# Mutations in a nanobody designed against a bacterial transcriptional regulator

The target is a bacterial putative transcriptional regulator with C-terminal CBS domains.

Target sequence, possibly a single domain: MSIAFEKLKARLLANPKVKAEYDALAPEFEIAAELLRARLRAGLSQAELAARMGTSQSTIARLENGQTLPSTKTLLRFAEATGSKMHVRLSAA

Starting nanobody, numbered sequentially along the chain: DVQLVESGGGLVQPGGSLRLSCAASESTFSNYTMAWYRQGPGEQRELVAVITSNGLALYADSVKGRFTISRDNAKNMVYLLMSNLRPEDTAVYYCNRDNTGPWGQGTQVTVSS

Predicted complex (target, then binder):
Amino acid sequence: MSIAFEKLKARLLANPKVKAEYDALAPEFEIAAELLRARLRAGLSQAELAARMGTSQSTIARLENGQTLPSTKTLLRFAEATGSKMHVRLSAA
Amino acid sequence: DVQLVESGGGLVQPGGSLRLSCAASESTFSNYTMAWYRQGPGEQRELVAVITSNGLALYADSVKGRFTISRDNAKNMVYLLMSNLRPEDTAVYYCNRDNTGPWGQGTQVTVSS
């Protein structure tokens, strides 16, 4: 995560309303970054990955932008299509 | 057909800065993840940075904290601001749409004292 992004994030989260909305979306954003890394590691376009997963390029774009919270089934299919392994950890708040 | 034109390269001293630009000809540019790659002498092309259509950016470890990728969807432009350049950053730099071809001619960056 870049230094410029961390500064922007800190400024936005100083607003309590923005922080509450951001916290509600954090899993989608963290997942989005990991999905993007996995696809790029595999050398696949969004269209190529979509074909492997039996879905549309626009669905991949929404997942990678953090617009959609994927199901565990979707994460497993994404991992298989990109040659990745999925590990899930839940940590205390 | 998409054409990508890289520019902004040049000769700089170690510690210097450059801003690379990538102009895209296609009006649907705003829908794509865009990336910068580089290829050094005798090396394979490697990913440097990527930016999604709505601005999520990821970087290679070798350039984190020194390079910044950005985009201007209204102008169909992608930029790479390179700071604190090192001789190891010497390469031809290419932009590319969504890790697909075709590849442009690239722009040469040379970091030398």
């Amino acid at each position: 995560m870049s230094i410029a992004f961390e500064k922007l994030k800190a400024r936005l989260l100083a607003n309590p309303k923005v922080k509450a909305e951001y916290d509600a979306l954090a899993p989608e954003f963290e997942i989005a970054a990991e999905l993007l890394r996995a696809r790029l590691r595999a050398g696949l376009s969004q269209a190529e990955l979509a074909a492997r997963m039996g879905t549309s390029q626009s669905t991949i774009a929404r997942l990678e932008n953090g617009q959609t919270l994927p199901s565990t089934k979707t994460l497993l299919r994404f991992a298989e299509a990109t040659g990745s392994k999925m590990h899930v950890r839940l940590s205390a708040a | 057909d998409v054409q990508l034109v890289e520019s902004g390269g040049g000769l700089v001293q170690p510690g210097g800065s450059l801003r690379l630009s990538c102009a895209a000809s296609e009006s649907t540019f705003s829908n794509y993840t865009m990336a910068w790659y580089r290829q050094g002498p005798g090396e394979q092309r490697e990913l440097v940075a990527v930016i999604t259509s709505n601005g999520l950016a990821l970087y290679a470890d070798s350039v984190k904290g020194r390079f910044t990728i950005s985009r201007d969807n209204a102008k169909n432009m992608v930029y790479l601001l390179m700071s604190n350049l090192r001789p190891e950053d010497t390469a031809v730099y290419y932009c590319n749409r969504d890790n697909t071809g075709p590849w442009g001619q690239g722009t040469q960056v040379t970091v030398s004292s």

All structures and binding outcomes here come from computed models of the complex, not from measurement.

## D98H

If D98H is made in the starting design, the initial baseline, binding is predicted to be poorer. Binder D98, in CDR3, forms a salt bridge with target R39, rests against target S45 and Q46, and hydrogen-bonds to the Q46 backbone. The mutant cannot be placed reliably on the target, plausibly because histidine lacks the negative charge that complements R39. D98 is retained.

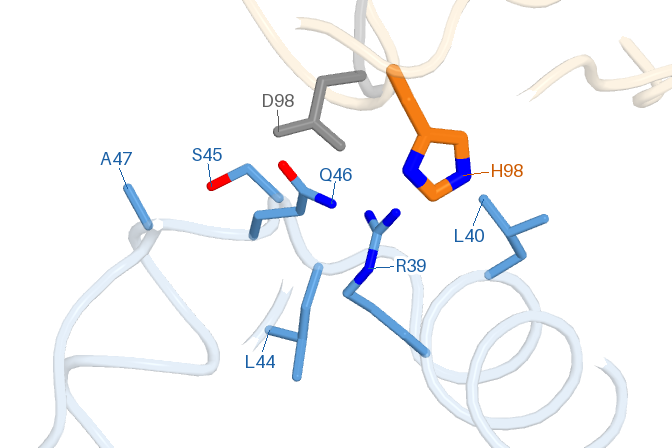
D98H overlaid on the baseline pose near target R39, S45 and Q46, with the old side chain gray, the new one orange and target residues blue. The close-ups each come from a single predicted structure, whose polar contacts are dashed; the text goes by what most predictions agree on, which may be fewer bonds.

## T52N/D98L

With T52N/D98L, predicted binding deteriorates versus the baseline. Binder T52, in CDR2, hydrogen-bonds to target N65. Asparagine could offer such a bond with different geometry, whereas leucine cannot replace the salt bridge from D98. No dependable pose emerges, the two effects cannot be separated, and both mutations are dropped.

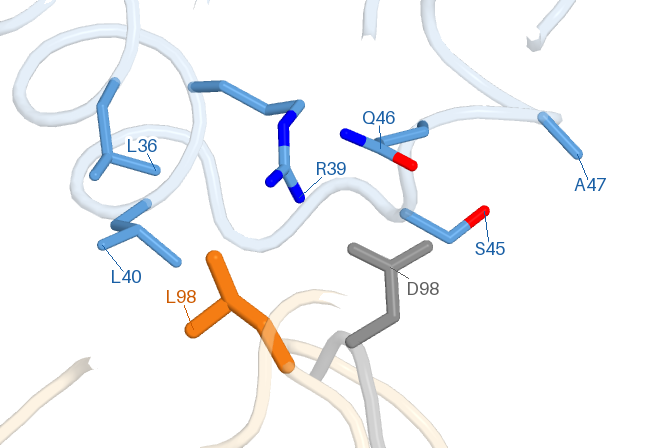
D98L overlaid on the baseline pose near target R39, S45 and Q46.

## Y59W/D98G

The computed verdict on Y59W/D98G is reduced binding. Binder Y59, in CDR2, has no consistent target contact, while glycine removes the side chain that pairs with target R39. That loss seems the likelier cause, but the mutant's pose is uncertain and the tryptophan may contribute. The baseline stands.

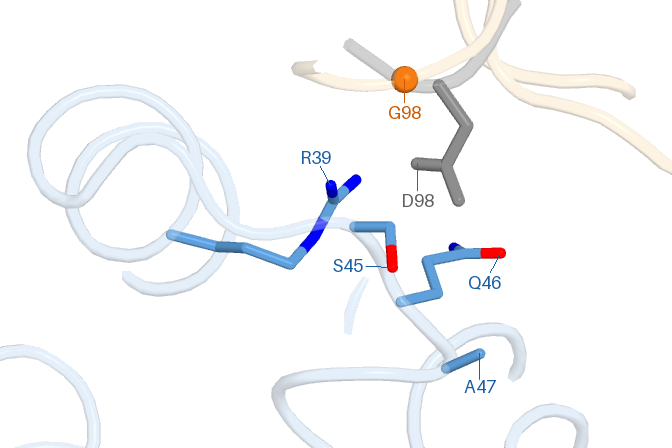
D98G overlaid on the baseline pose near target R39, S45, Q46 and A47.

## S53R/L56R

For the S53R/L56R mutant, predicted affinity falls relative to the baseline. In the binder's CDR2, S53 hydrogen-bonds to target N65 and L56 lies against target A32 and A33. Two long, positive side chains may suit these uncharged partners poorly, although no reliable pose shows which is responsible. Neither is kept.

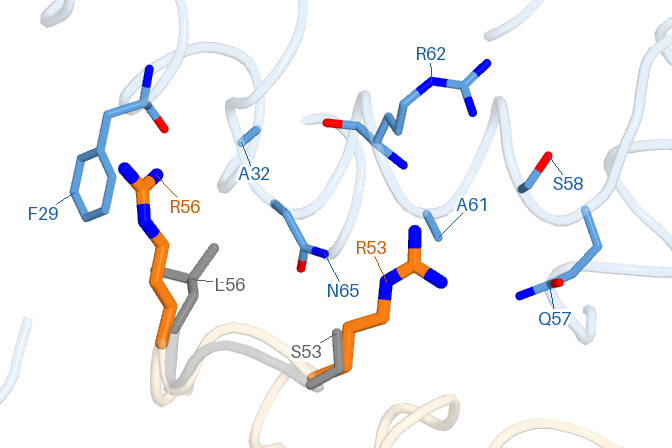
S53R and L56R overlaid on the baseline pose near target F29, A32, R62 and N65.

## T33V

If T33V is made, binding is expected to be better. Binder T33, in CDR1, only grazes target R39, Q46 and E64. Valine exchanges the hydroxyl for a methyl group and packs against target L36, suggesting that this spot prefers a nonpolar side chain of similar size. Nearby, the contact with target A33 passes from binder L56 to L58. This mutant becomes the baseline.

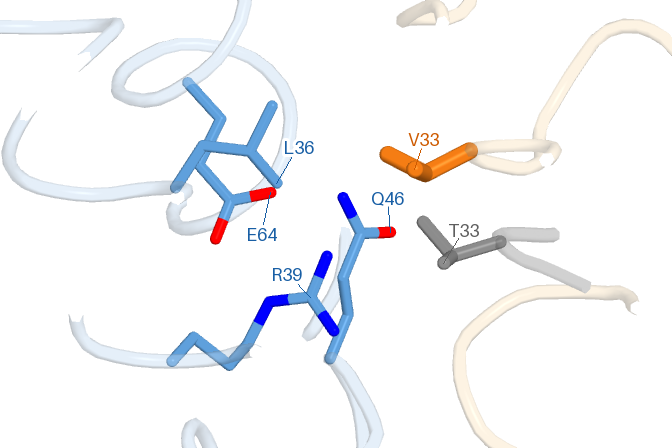
T33V with target L36, R39, Q46 and E64.

## V33I/T100D

With V33I/T100D, modelled binding deteriorates sharply. Isoleucine adds bulk where binder V33 meets target L36. In CDR3, aspartate replaces a threonine that only brushes target S45 and puts another negative charge near binder D98. Either crowding or charge could be responsible, but the mutant has no trustworthy pose and is set aside.

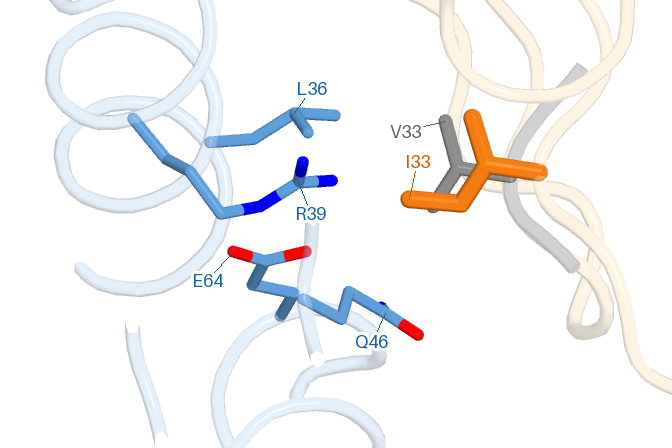
V33I with target L36, R39, Q46 and E64.

## L58I

The predicted verdict on L58I is essentially unchanged binding. Both leucine and isoleucine at this CDR2 position pack against target A33, L36 and R37. This helical surface appears to accept either branching pattern in a hydrophobic side chain of that size. The baseline keeps L58.

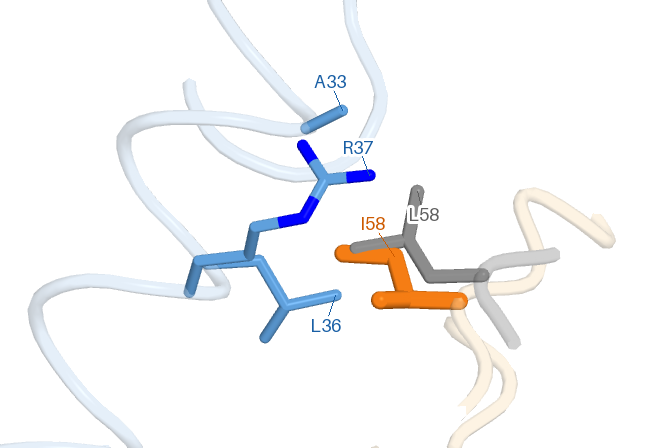
L58I with target A33, L36 and R37.

## V33T/T52N

For the V33T/T52N mutant, computed affinity falls. It gives up the valine that meets target L36 and alters the residue that hydrogen-bonds to target N65, and its placement is unresolved. Undoing T33V could explain the decline by itself, so the effect of asparagine remains unclear. Neither mutation is carried forward.

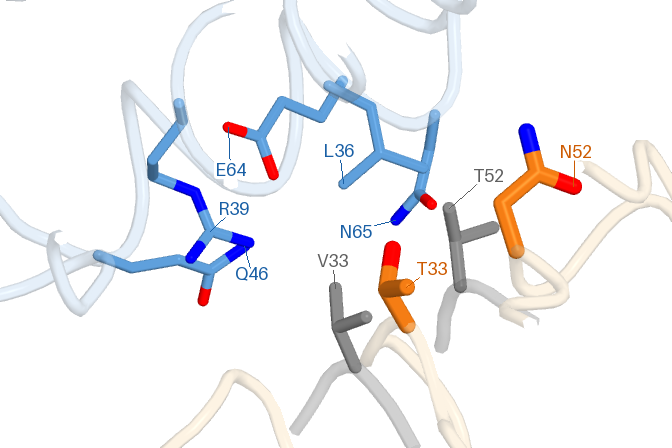
V33T and T52N with target L36, R39, Q46, E64 and N65.

## T52I/D98E

If T52I/D98E is made, binding is predicted to be far poorer. Isoleucine has no hydroxyl to offer target N65. Glutamate keeps the charge of binder D98 but is one carbon longer, which may misalign it with target R39 and the Q46 backbone. No reliable pose results, and the pair does not reveal whether glutamate alone is tolerated. Both are discarded.

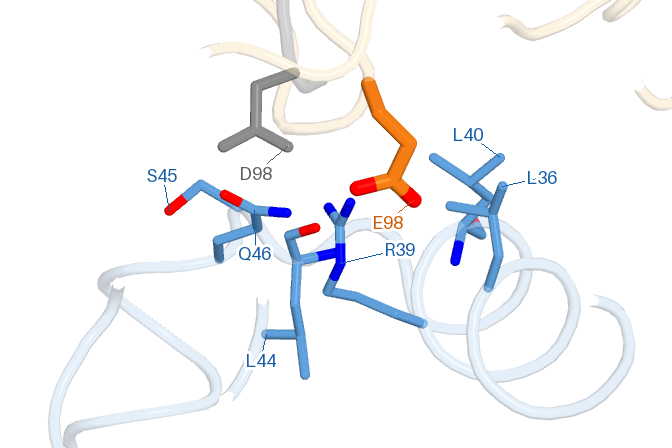
D98E overlaid on the baseline pose near target R39, S45 and Q46.

## D98L

With D98L alone, predicted binding deteriorates greatly, and the nanobody has no well-defined position on the target. Leucine branches much like aspartate, but its side chain can neither pair with target R39 nor hydrogen-bond to the target Q46 backbone. The site therefore appears to need the chemistry of the carboxylate, and D98 stays.

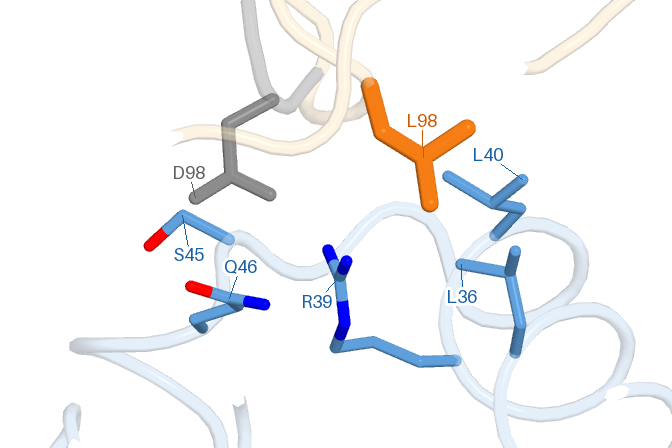
D98L overlaid on the baseline pose near target L36, R39, L40, S45 and Q46.

## T52L

The computed verdict on T52L is much reduced binding. Leucine removes the hydroxyl available to target N65 and takes up more room. The mutant's pose is uncertain, so the lost hydrogen bond and the added bulk are both possible causes. The baseline keeps T52.

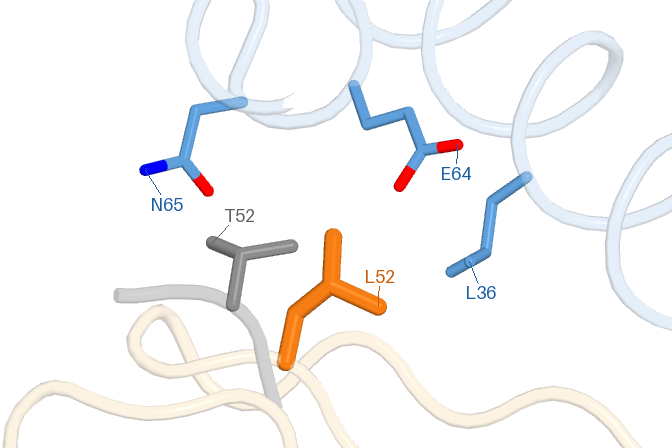
T52L with target L36, E64 and N65.

## N54G/A57E

For the N54G/A57E mutant, predicted affinity rises greatly. Binder N54, in CDR2, lies against target N65 and hydrogen-bonds to its backbone, whereas G54 bonds to N65 through its own backbone. Binder position 57 makes no consistent target contact as either alanine or glutamate. In CDR3, binder N99 gains packing against target L44 and a hydrogen bond to its backbone.

Glycine's conformational freedom may let CDR2 settle more favorably, but neither mutation can be credited alone, and the local contacts do not explain the change in CDR3. Both mutations enter the baseline.

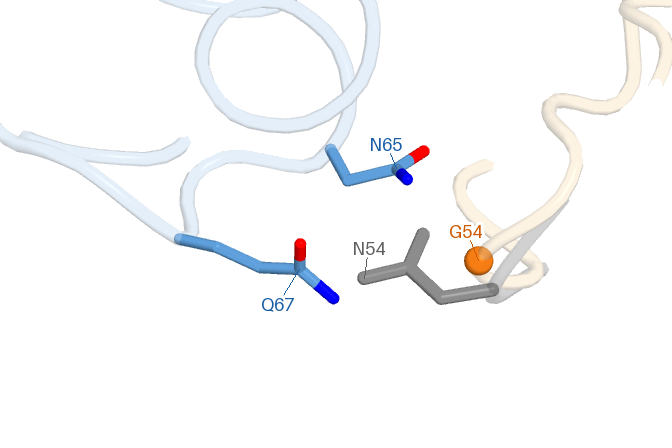
N54G with target N65 and Q67.

## V33A/L56K

If V33A/L56K is made, binding is expected to be far poorer. In this baseline, binder V33 makes only light contact with target L36, R39, Q46 and E64, and binder L56 rests on target F29. Alanine reduces the nonpolar surface at the first site, while lysine brings a charge to a hydrophobic patch at the second. Either could contribute, and no dependable pose distinguishes them. The baseline is unchanged.

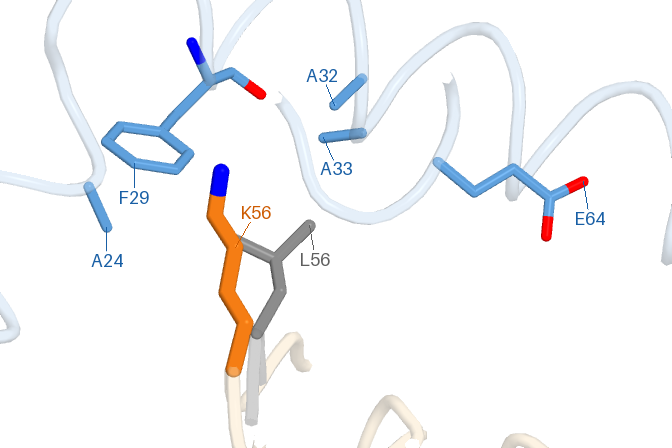
L56K overlaid on the baseline pose near target F29, A32, A33 and E64.

## L56F

With L56F, modelled binding improves over the baseline. Where leucine packs only against target F29, phenylalanine also reaches target A32, A33 and N65. The broad ring plausibly covers the shallow surface left by the two alanines while keeping an aromatic partner in F29. F56 is carried forward.

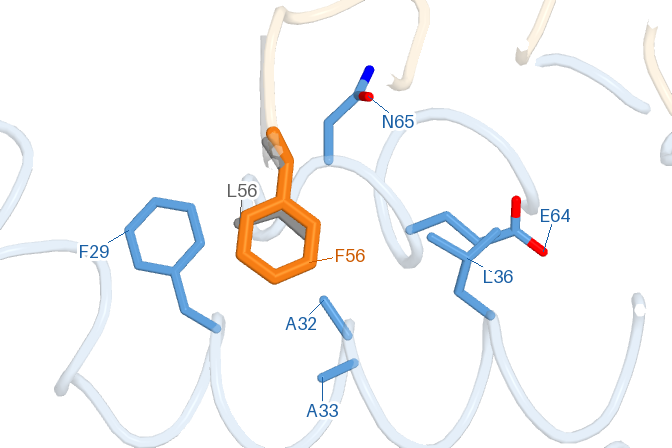
L56F with target F29, A32, A33 and N65.

## V33S

The predicted verdict on V33S is greatly reduced binding. Serine still skims target R39, Q46 and E64 but loses valine's light contact with target L36. Binder N99 also loses its packing and hydrogen bond with target L44. A nonpolar residue at binder position 33 may thus help seat CDR3, and that preference agrees with valine's advantage over threonine. V33 is retained.

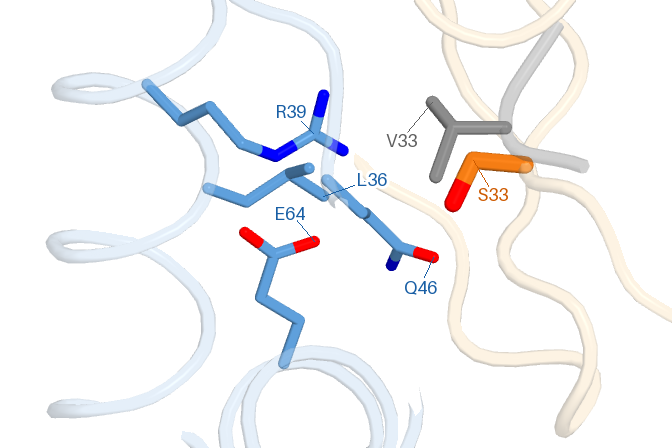
V33S with target L36, R39, Q46 and E64.

## T52Y

For the T52Y mutant, computed affinity falls steeply, and no reliable pose is found. Tyrosine has a hydroxyl but holds it much farther from the backbone, probably too far to reproduce threonine's bond with target N65. Together with T52L, this suggests a site suited to a small polar residue. T52 stays.

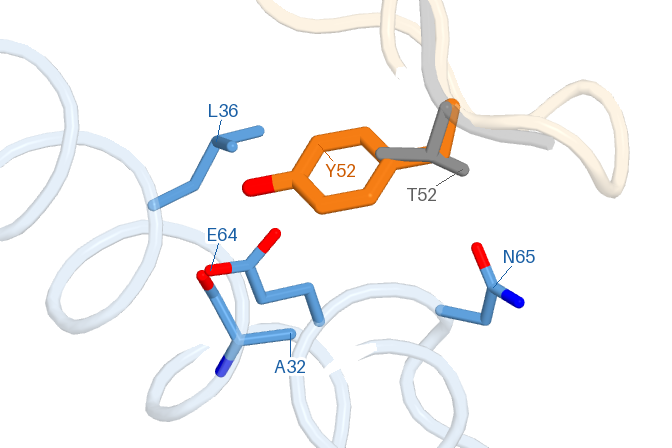
T52Y overlaid on the baseline pose near target A32, L36, E64 and N65.

## T33V/N54G/L56F/A57E

The best design carries T33V/N54G/L56F/A57E and is predicted to bind far better than the starting nanobody. Its interface is modelled with moderate confidence.

Final sequence: DVQLVESGGGLVQPGGSLRLSCAASESTFSNYVMAWYRQGPGEQRELVAVITSGGFELYADSVKGRFTISRDNAKNMVYLLMSNLRPEDTAVYYCNRDNTGPWGQGTQVTVSS

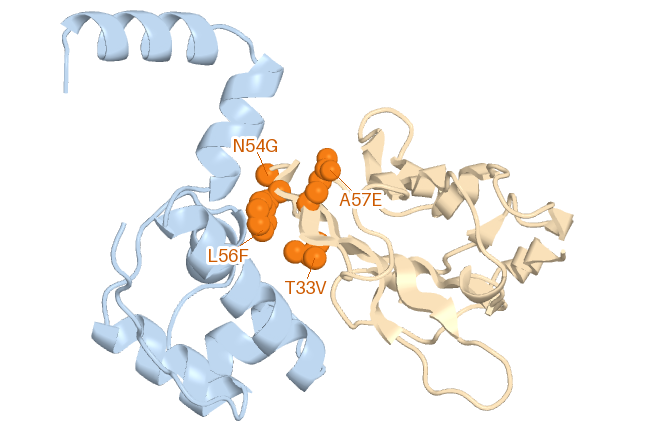
The whole final complex, with the target pale blue, the binder pale orange and the side chains that differ from the start as orange spheres.

The predictions favor two polar anchors. Aspartate at binder position 98 pairs with target R39 and bonds to the target Q46 backbone, supported by binder N99 against the target loop at G43 and L44. Threonine at binder position 52 hydrogen-bonds to target N65, as does the backbone of binder G54, whose benefit is seen only together with A57E.

Along the target helix from F29 to L40, the predictions favor hydrophobic side chains. The binder does best with phenylalanine at 56, leucine or isoleucine at 58, and valine at 33, which matters despite its light contacts. Binder V50 and framework L47 cover target L40, though neither is varied. Framework K64 sits near the like charge of target R37, a possible liability that is also untested.

The predictions most clearly disfavor losing the carboxylate at binder position 98, placing a bulky residue at 52, or using a small polar residue at 33. Positive charge at 56 also looks unfavorable, although that evidence comes only from double mutants.